Fitting a minibinder to RNA polymerase subunit sigma-70

This site on RNA polymerase subunit sigma-70 from an Oscillospiraceae bacterium posed a problem of mixed chemistry: a binder had to cover greasy helical surfaces while also accommodating an acidic loop and an arginine-rich helix. Nothing was tested at the bench; the structures and all effects on binding were predicted by a model.

The target sequence: MLCIMVLQSKDDRSTVKKLFEQYAPMMIYTAQGILKDRALAEDAVSRAFVRLIENLQKFSFKSCNETRGLLVILVRNECFNLLREKRREKAVPPDELPSQGGGETDLPDIVVSEESCGMILKCLARLKPWQKDILRLKALYDYSDAEIAHILGISPGNVRVRLFRARRALSEEIRKEEKSGG

The starting minibinder, 91 residues long: MKIYEQIRKIDPETLKFLKKEWKKFVKDFDKFQEKIEKSGNISEEDLEKLLYFIPTYPRFAAVFIAYDAVSGYGEDEKEFKKEEKKKKKKK

The two are predicted to dock like this:
């Protein structure tokens, strides 16, 4: 019920308040699991909602499940940012949080090594926020250009131009990283 | 091995398999989060499951986003060249 109301009120600042009331407990639980510190978790959630407010018209919410997924991504991004900021003296990248998977092979490593994945994530972190968002919407969430246009509040022609620029920016960062690693 | 070459060598069948596993992973993660929301608590067992979900998510993201950028950039460049030729013919 509330999720349907939120989807219909995307241009209203009361939409942010309703999203906060409905999803903040879930976002805090998620952040607390990552950060293991309640104060940091609340900071991460606050940062995620500031980002949501700044880009409210760029987020179009299709369903409750997709809305939850997008909000989890926002808060996880802020959790990783906080960990990097707080652990800069330890030099721990956001994608290298302690992971103790068994001795079994991770599925993404079949095609790209863990080291290469880390470098790609560093390259992605250097992009502008709008570039990261459009790449995630297209490549990770499999939204069509028309859906992305609706989500971001821009024309489909503008989606193509922005996607081209974002793809180029990431490709260029990857090539730079290879030269430095070389 | 160069990152660019690792990405370019991903064949379509392997990418299709990874996309299927990605959808399964996301569904499992969403179910886990719904369970935590319902219980209102985070157990040590729940934290251990997050140690699997959290590091695995960005590795899937890295593969799909990099593949899209490397493959999609080439396709977009071809379309821009066609549009430039089309515009020159009209002039």
């Amino acid at each position: 019920m509330l999720c349907i109301m939120v989807l219909q009120s995307k241009d209203d600042r009361s939409t942010v308040k309703k999203l906060f009331e409905q999803y903040a407990p879930m976002m805090i639980y998620t952040a607390q699991g990552i950060l293991k510190d309640r104060a940091l978790a609340e900071d991460a959630v606050s940062r995620a909602f500031v980002r949501l407010i700044e880009n409210l018209q760029k987020f179009s919410f299709k369903s409750c499940n997709e809305t939850r997924g997008l909000l989890v991504i926002l808060v996880r991004n802020e959790c990783f940012n906080l960990l990097r900021e707080k652990r800069r003296e330890k030099a721990v990248p956001p994608d290298e949080l302690p992971s103790q998977g068994g001795g079994e092979t991770d599925l993404p490593d079949i095609v790209v090594s863990e080291e290469s994945c880390g470098m790609i994530l560093k390259c992605l972190a250097r992009l502008k926020p709008w570039q990261k968002d459009i790449l995630r919407l297209k490549a990770l969430y499999d939204y069509s250009d028309a859906e992305i246009a609706h989500i971001l509040g821009i024309s489909p022609g503008n989606v193509r131009v922005r996607l081209f620029r974002a793809r180029r920016a990431l490709s260029e960062e990857i090539r730079k990283e290879e030269k430095s690693g070389g | 091995m160069k990152i660019y070459e690792q990405i370019r060598k991903i064949d379509p069948e392997t990418l299709k398999f990874l996309k299927k596993e990605w959808k399964k992973f996301v569904k499992d993660f969403d179910k886990f989060q719904e369970k935590i929301e319902k219980s209102g608590n985070i157990s040590e067992e729940d934290l251990e499951k997050l140690l699997y979900f959290i590091p695995t998510y960005p590795r899937f993201a890295a593969v799909f986003i990099a593949y899209d950028a490397v493959s999609g950039y080439g396709e977009d460049e071809k379309e821009f060249k066609k549009e430039e030729k089309k515009k020159k013919k009209k002039k």

At the start, the binder's third helix laid A62, I65 and A66 against a patch that included target I120, L121, L124 and L135. Its first helix set I3 among target M119, I120 and I174, and its second reached target L107, V111 and L140. Each design was made from the best one so far, the baseline, and compared with it.

Carrying I3Y+I10W, the binder was predicted to bind worse than the starting design. Tyrosine kept I3's contacts with target S116 and M119 but lost I120, I174 and a backbone hydrogen bond to E178. In the following loop, tryptophan gave up I10's contact with target V111. The pose shifted, suggesting that one or both rings fitted poorly.

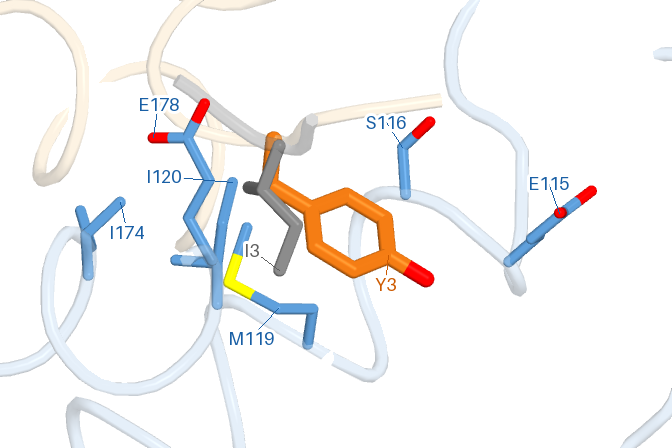
I3Y near target S116, M119, I120, I174 and E178, with the old side chain gray, the new one orange and target residues blue. Here and below, any dashes link polar atoms that lie close in one sampled model; a bond that most other predictions lack is treated as absent in the text.

For the K27L+P55K variant, binding was expected to be stronger, and it became the baseline. Position 27, in the second helix, made no lasting target contact either way, while K55 in the third only grazed target E104. Removing a helical proline or placing a positive charge near the acidic loop may have helped, but the pose shifted and several contacts disappeared, leaving the gain largely unexplained.

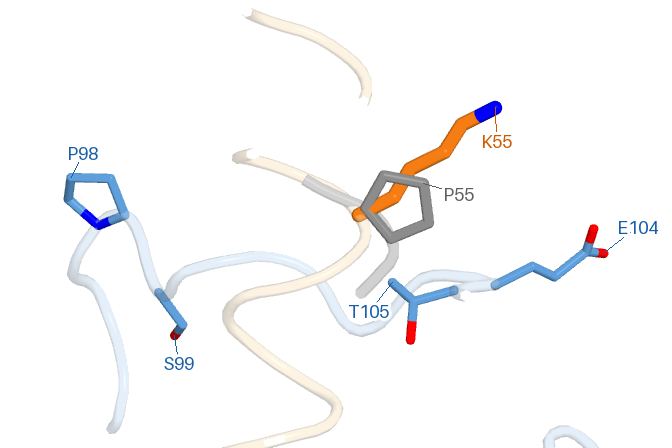
P55K beside target P98, S99, E104 and T105.

Next came L18E+E83Q, and modelled binding dropped sharply. Binder L18 had rested on target V111; in a shifted pose, glutamate instead met P108 and I110 and hydrogen-bonded to the D109 backbone. Binder residue 83 had no stable contact before or after. Trading a hydrophobic contact for a carboxylate beside an acidic loop was a plausible cost.

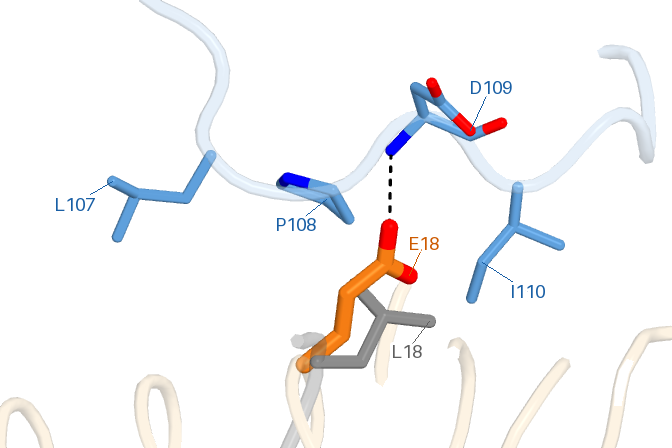
L18E near target P108, D109 and I110, with the old binder superimposed on the new pose.

Our calculations indicated that I3V+R59E disfavored complex formation. Valine preserved all of I3's partners. In the third helix, however, R59 had formed a salt bridge with target D106, and glutamate lost it while bringing a like charge near target E114. That made the charge reversal the likelier cause, although the pose also moved.

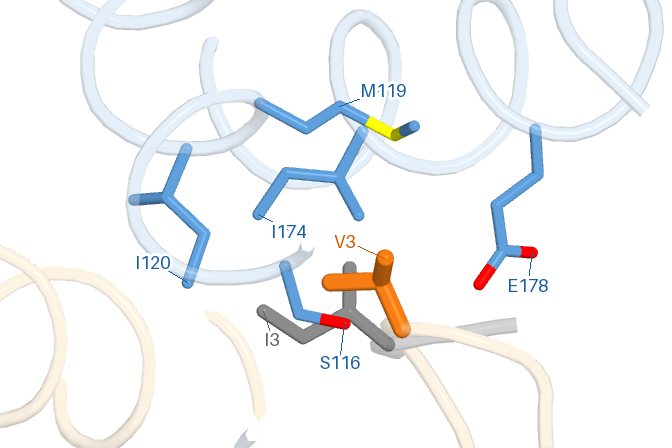
I3V among target S116, M119, I120, I174 and E178, with the old binder superimposed on the new pose.

With E34Y+F60L, the binder was predicted to bind far worse than the baseline. Y34 picked up target M1, and L60 settled against target L107, which F60 had only brushed. These local gains did not explain the result. The accompanying shift may have mattered more, since it broke binder K19's salt bridge to target D142 and took binder P58 off target L121.

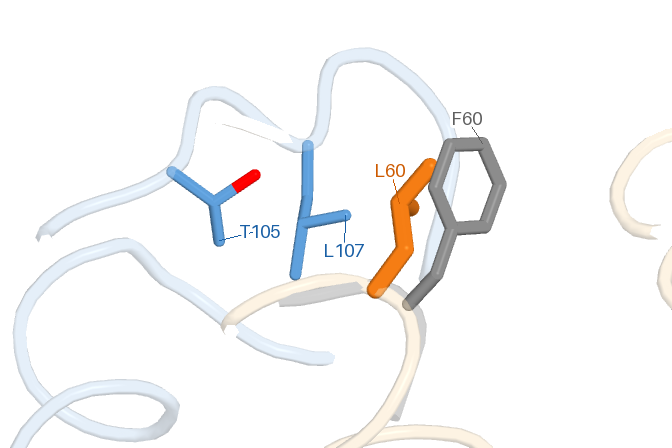
F60L beside target T105 and L107.

For F29L+R59Q, the expectation was much weaker binding. Leucine lost F29's contact with target N65. Glutamine, in a shifted pose, touched target P108 and C117 but lacked R59's bridge to D106. No negative charge had been added, so lost attraction seemed a better explanation than repulsion, though either replacement could have been responsible.

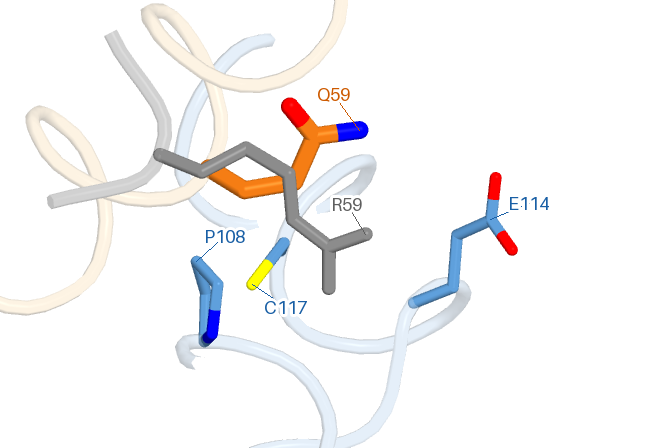
R59Q near target P108, E114 and C117, with the old binder superimposed on the new pose.

When I7Y+A62M was tried, computed binding fell steeply. Both larger side chains kept their partners and reached further, Y7 to target V112 and M62 to target L124. Meanwhile binder I3, I10 and P58 lost target I120, V111 and L121, respectively. The added bulk probably crowded a surface that was already closely fitted.

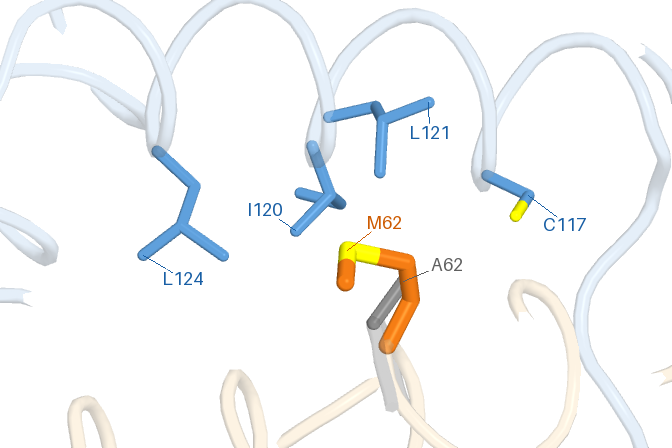
A62M against target C117, I120, L121 and L124.

The calculations found P58A+Y73K roughly neutral toward complex formation, and the baseline stayed. Alanine touched target L121 just as proline had. Lysine gave up Y73's packing against target F164 and R168, while new contacts appeared near the binder's N terminus. Either the ring contributed little or other changes offset its loss.

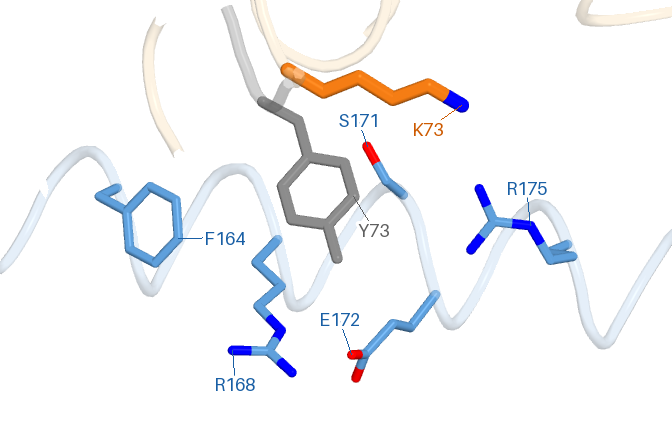
Y73K with target F164, R168, S171 and E172.

Carrying E34F+D76V, the binder was predicted to bind like the baseline, and the pair was not kept. F34 gained target M1, whereas valine lost D76's salt bridge to target R167 and only skimmed F164. The bridge looked dispensable here, unless the new aromatic contact compensated for it.

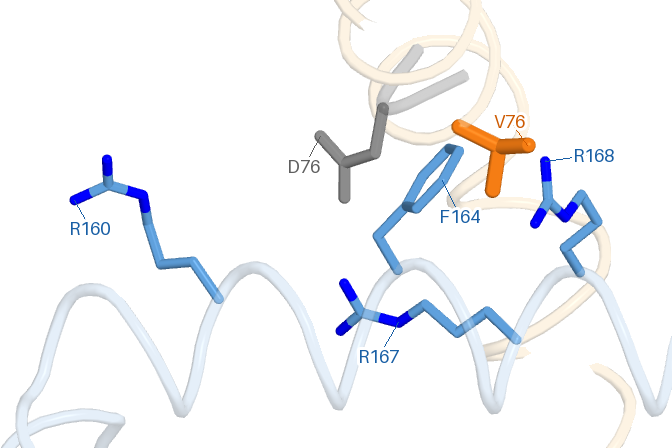
D76V near target R160, F164, R167 and R168.

For the R59Y+D68W variant, binding was expected to be far weaker. Y59 lay against target P108, E114 and C117, and W68 spread from target A139 and R167 onto L135, K138 and L163. But the original salt bridges to target D106 and R167 were gone, and the shifted pose drew binder Y73 and D76 off target F164. Broader aromatic packing apparently could not repay those losses.

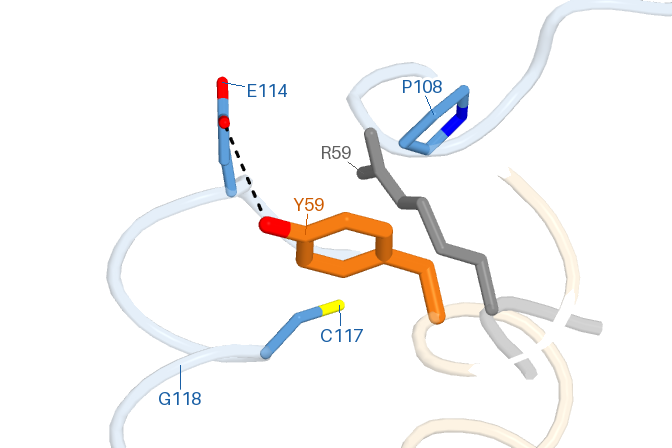
R59Y near target P108, E114 and C117, with the old binder superimposed on the new pose.

The next design tried V26L+I54K; modelled binding rose, and both replacements joined the baseline. V26, in the second helix, had scarcely reached target S63 and N65, whereas the longer leucine packed against E66. Position 54 held no steady contact before or after. Elsewhere, binder Q6 and W22 regained hydrogen bonds to the backbones of target S113 and L140. Leucine may have seated the helix better, but an indirect contribution from lysine could not be excluded.

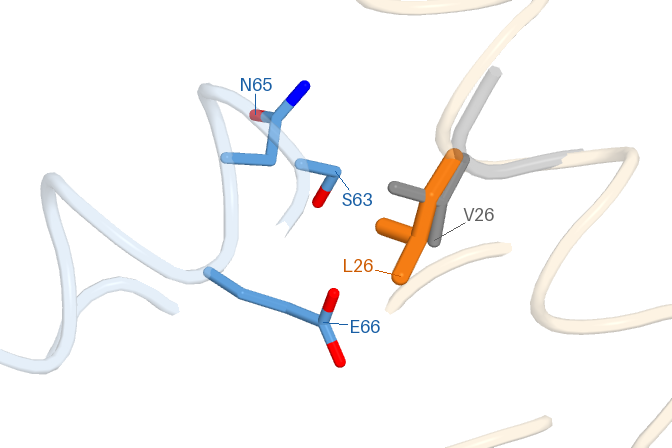
V26L beside target S63, N65 and E66.

Our calculations indicated that K2S+A69G made little difference to complex formation, so neither was retained. Serine, like K2, only brushed target E178. Glycine loosened A69's packing against target R167 and L170 and lost its backbone hydrogen bond to S171. Binder F80 regained target F164, which perhaps balanced this.

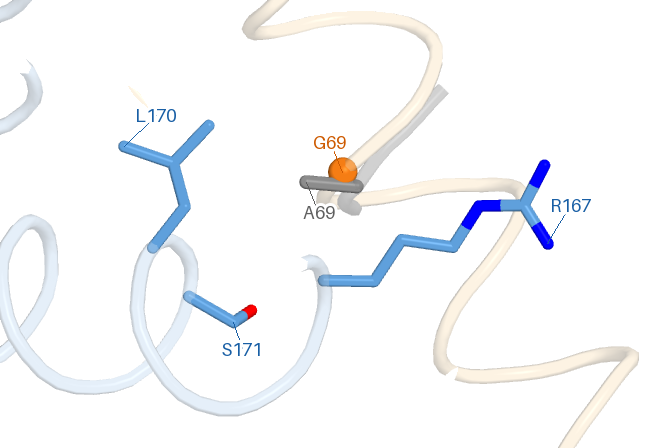
A69G near target R167, L170 and S171.

With E21N+R59E, the binder was predicted to bind about as well as the baseline, which stood. N21 gained target P108, while E59 again sat near the like charge of target E114. In this baseline, though, R59 had been packing on target L107, E114 and C117 and hydrogen-bonding to the V112 backbone, with no D106 bridge to lose. That difference, or compensation from N21, might explain why the reversal was now tolerated.

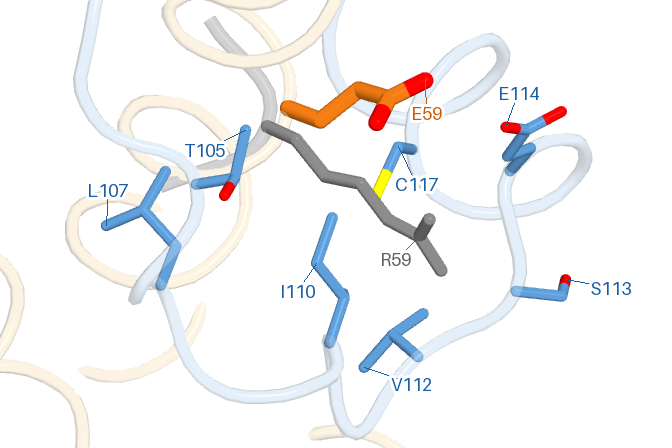
R59E among target L107, V112, E114 and C117.

For K55T+D76E, expected binding was on par with the baseline, and the pair was dropped. Threonine lost the packing that K55 by now made with target E104 and merely grazed Q100. The longer E76 kept target F164 and bridged to R167, which D76 no longer did in this baseline. The effects may have cancelled, or both may have been small.

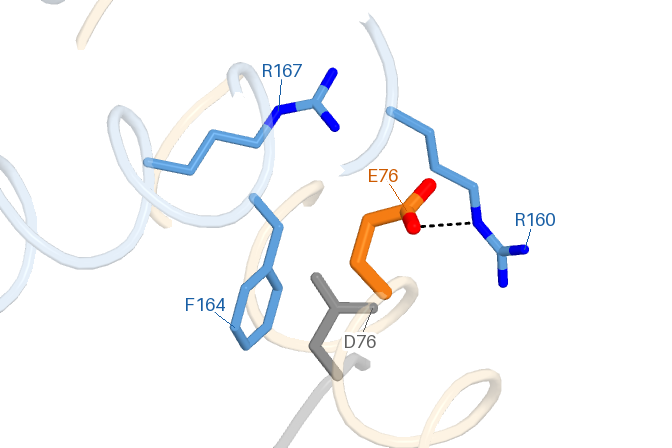
D76E beside target R160, F164 and R167.

When K23L+L26M was tried, binding declined in the model. Binder K23 had formed a salt bridge with target E66 despite lying near target K62, and leucine removed both the attraction and the repulsion. M26 kept target E66 and added S63. The lost bridge was a reasonable suspect, although methionine's flexibility could also have cost something.

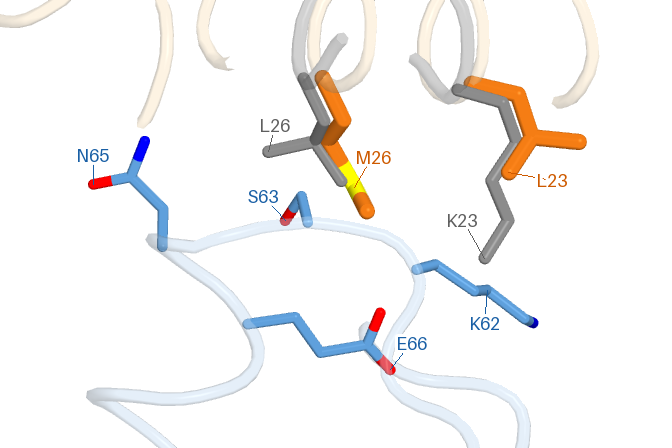
K23L+L26M near target K62, S63, N65 and E66.

The best design overall carried V26L+K27L+I54K+P55K. It was predicted to bind better than the start, with a confidently modelled interface.

Its sequence: MKIYEQIRKIDPETLKFLKKEWKKFLLDFDKFQEKIEKSGNISEEDLEKLLYFKKTYPRFAAVFIAYDAVSGYGEDEKEFKKEEKKKKKKK

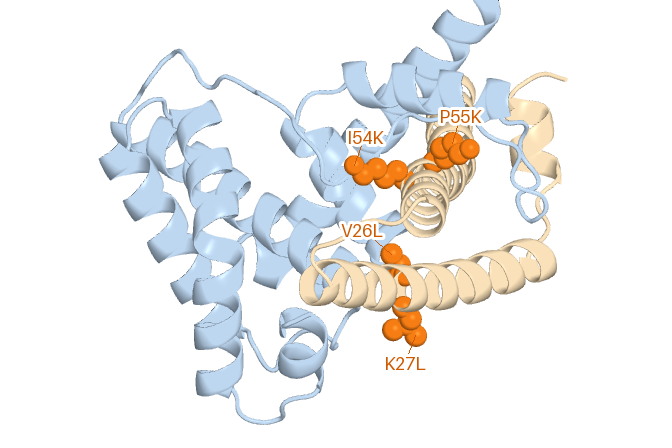
The whole final complex, with the target pale blue, the binder pale orange and side chains that differ from the start as orange spheres.

Because replacements came in pairs, preferences at single positions remained inferences. The predictions favored a closely fitted hydrophobic core: a branched aliphatic residue at binder position 3 against target M119, I120 and I174, small A62 and A66 against target I120, and I65 against target L124 and L135. Binder I10 and L18 covered target V111, and W22 and Y57 covered target L140. Around this core, the predictions favored leucine at binder 26 and lysine at 23 facing target E66, lysine at 55 near target E104, and aspartate at 68 facing target R167. Arginine was the safest choice at binder 59, especially where it bridged to target D106, while binder positions 2, 58, 69, 73 and 76 appeared more forgiving. The changes to avoid were added bulk in the core, negative charge at binder 18, and extra local packing bought by displacing the rest of the interface.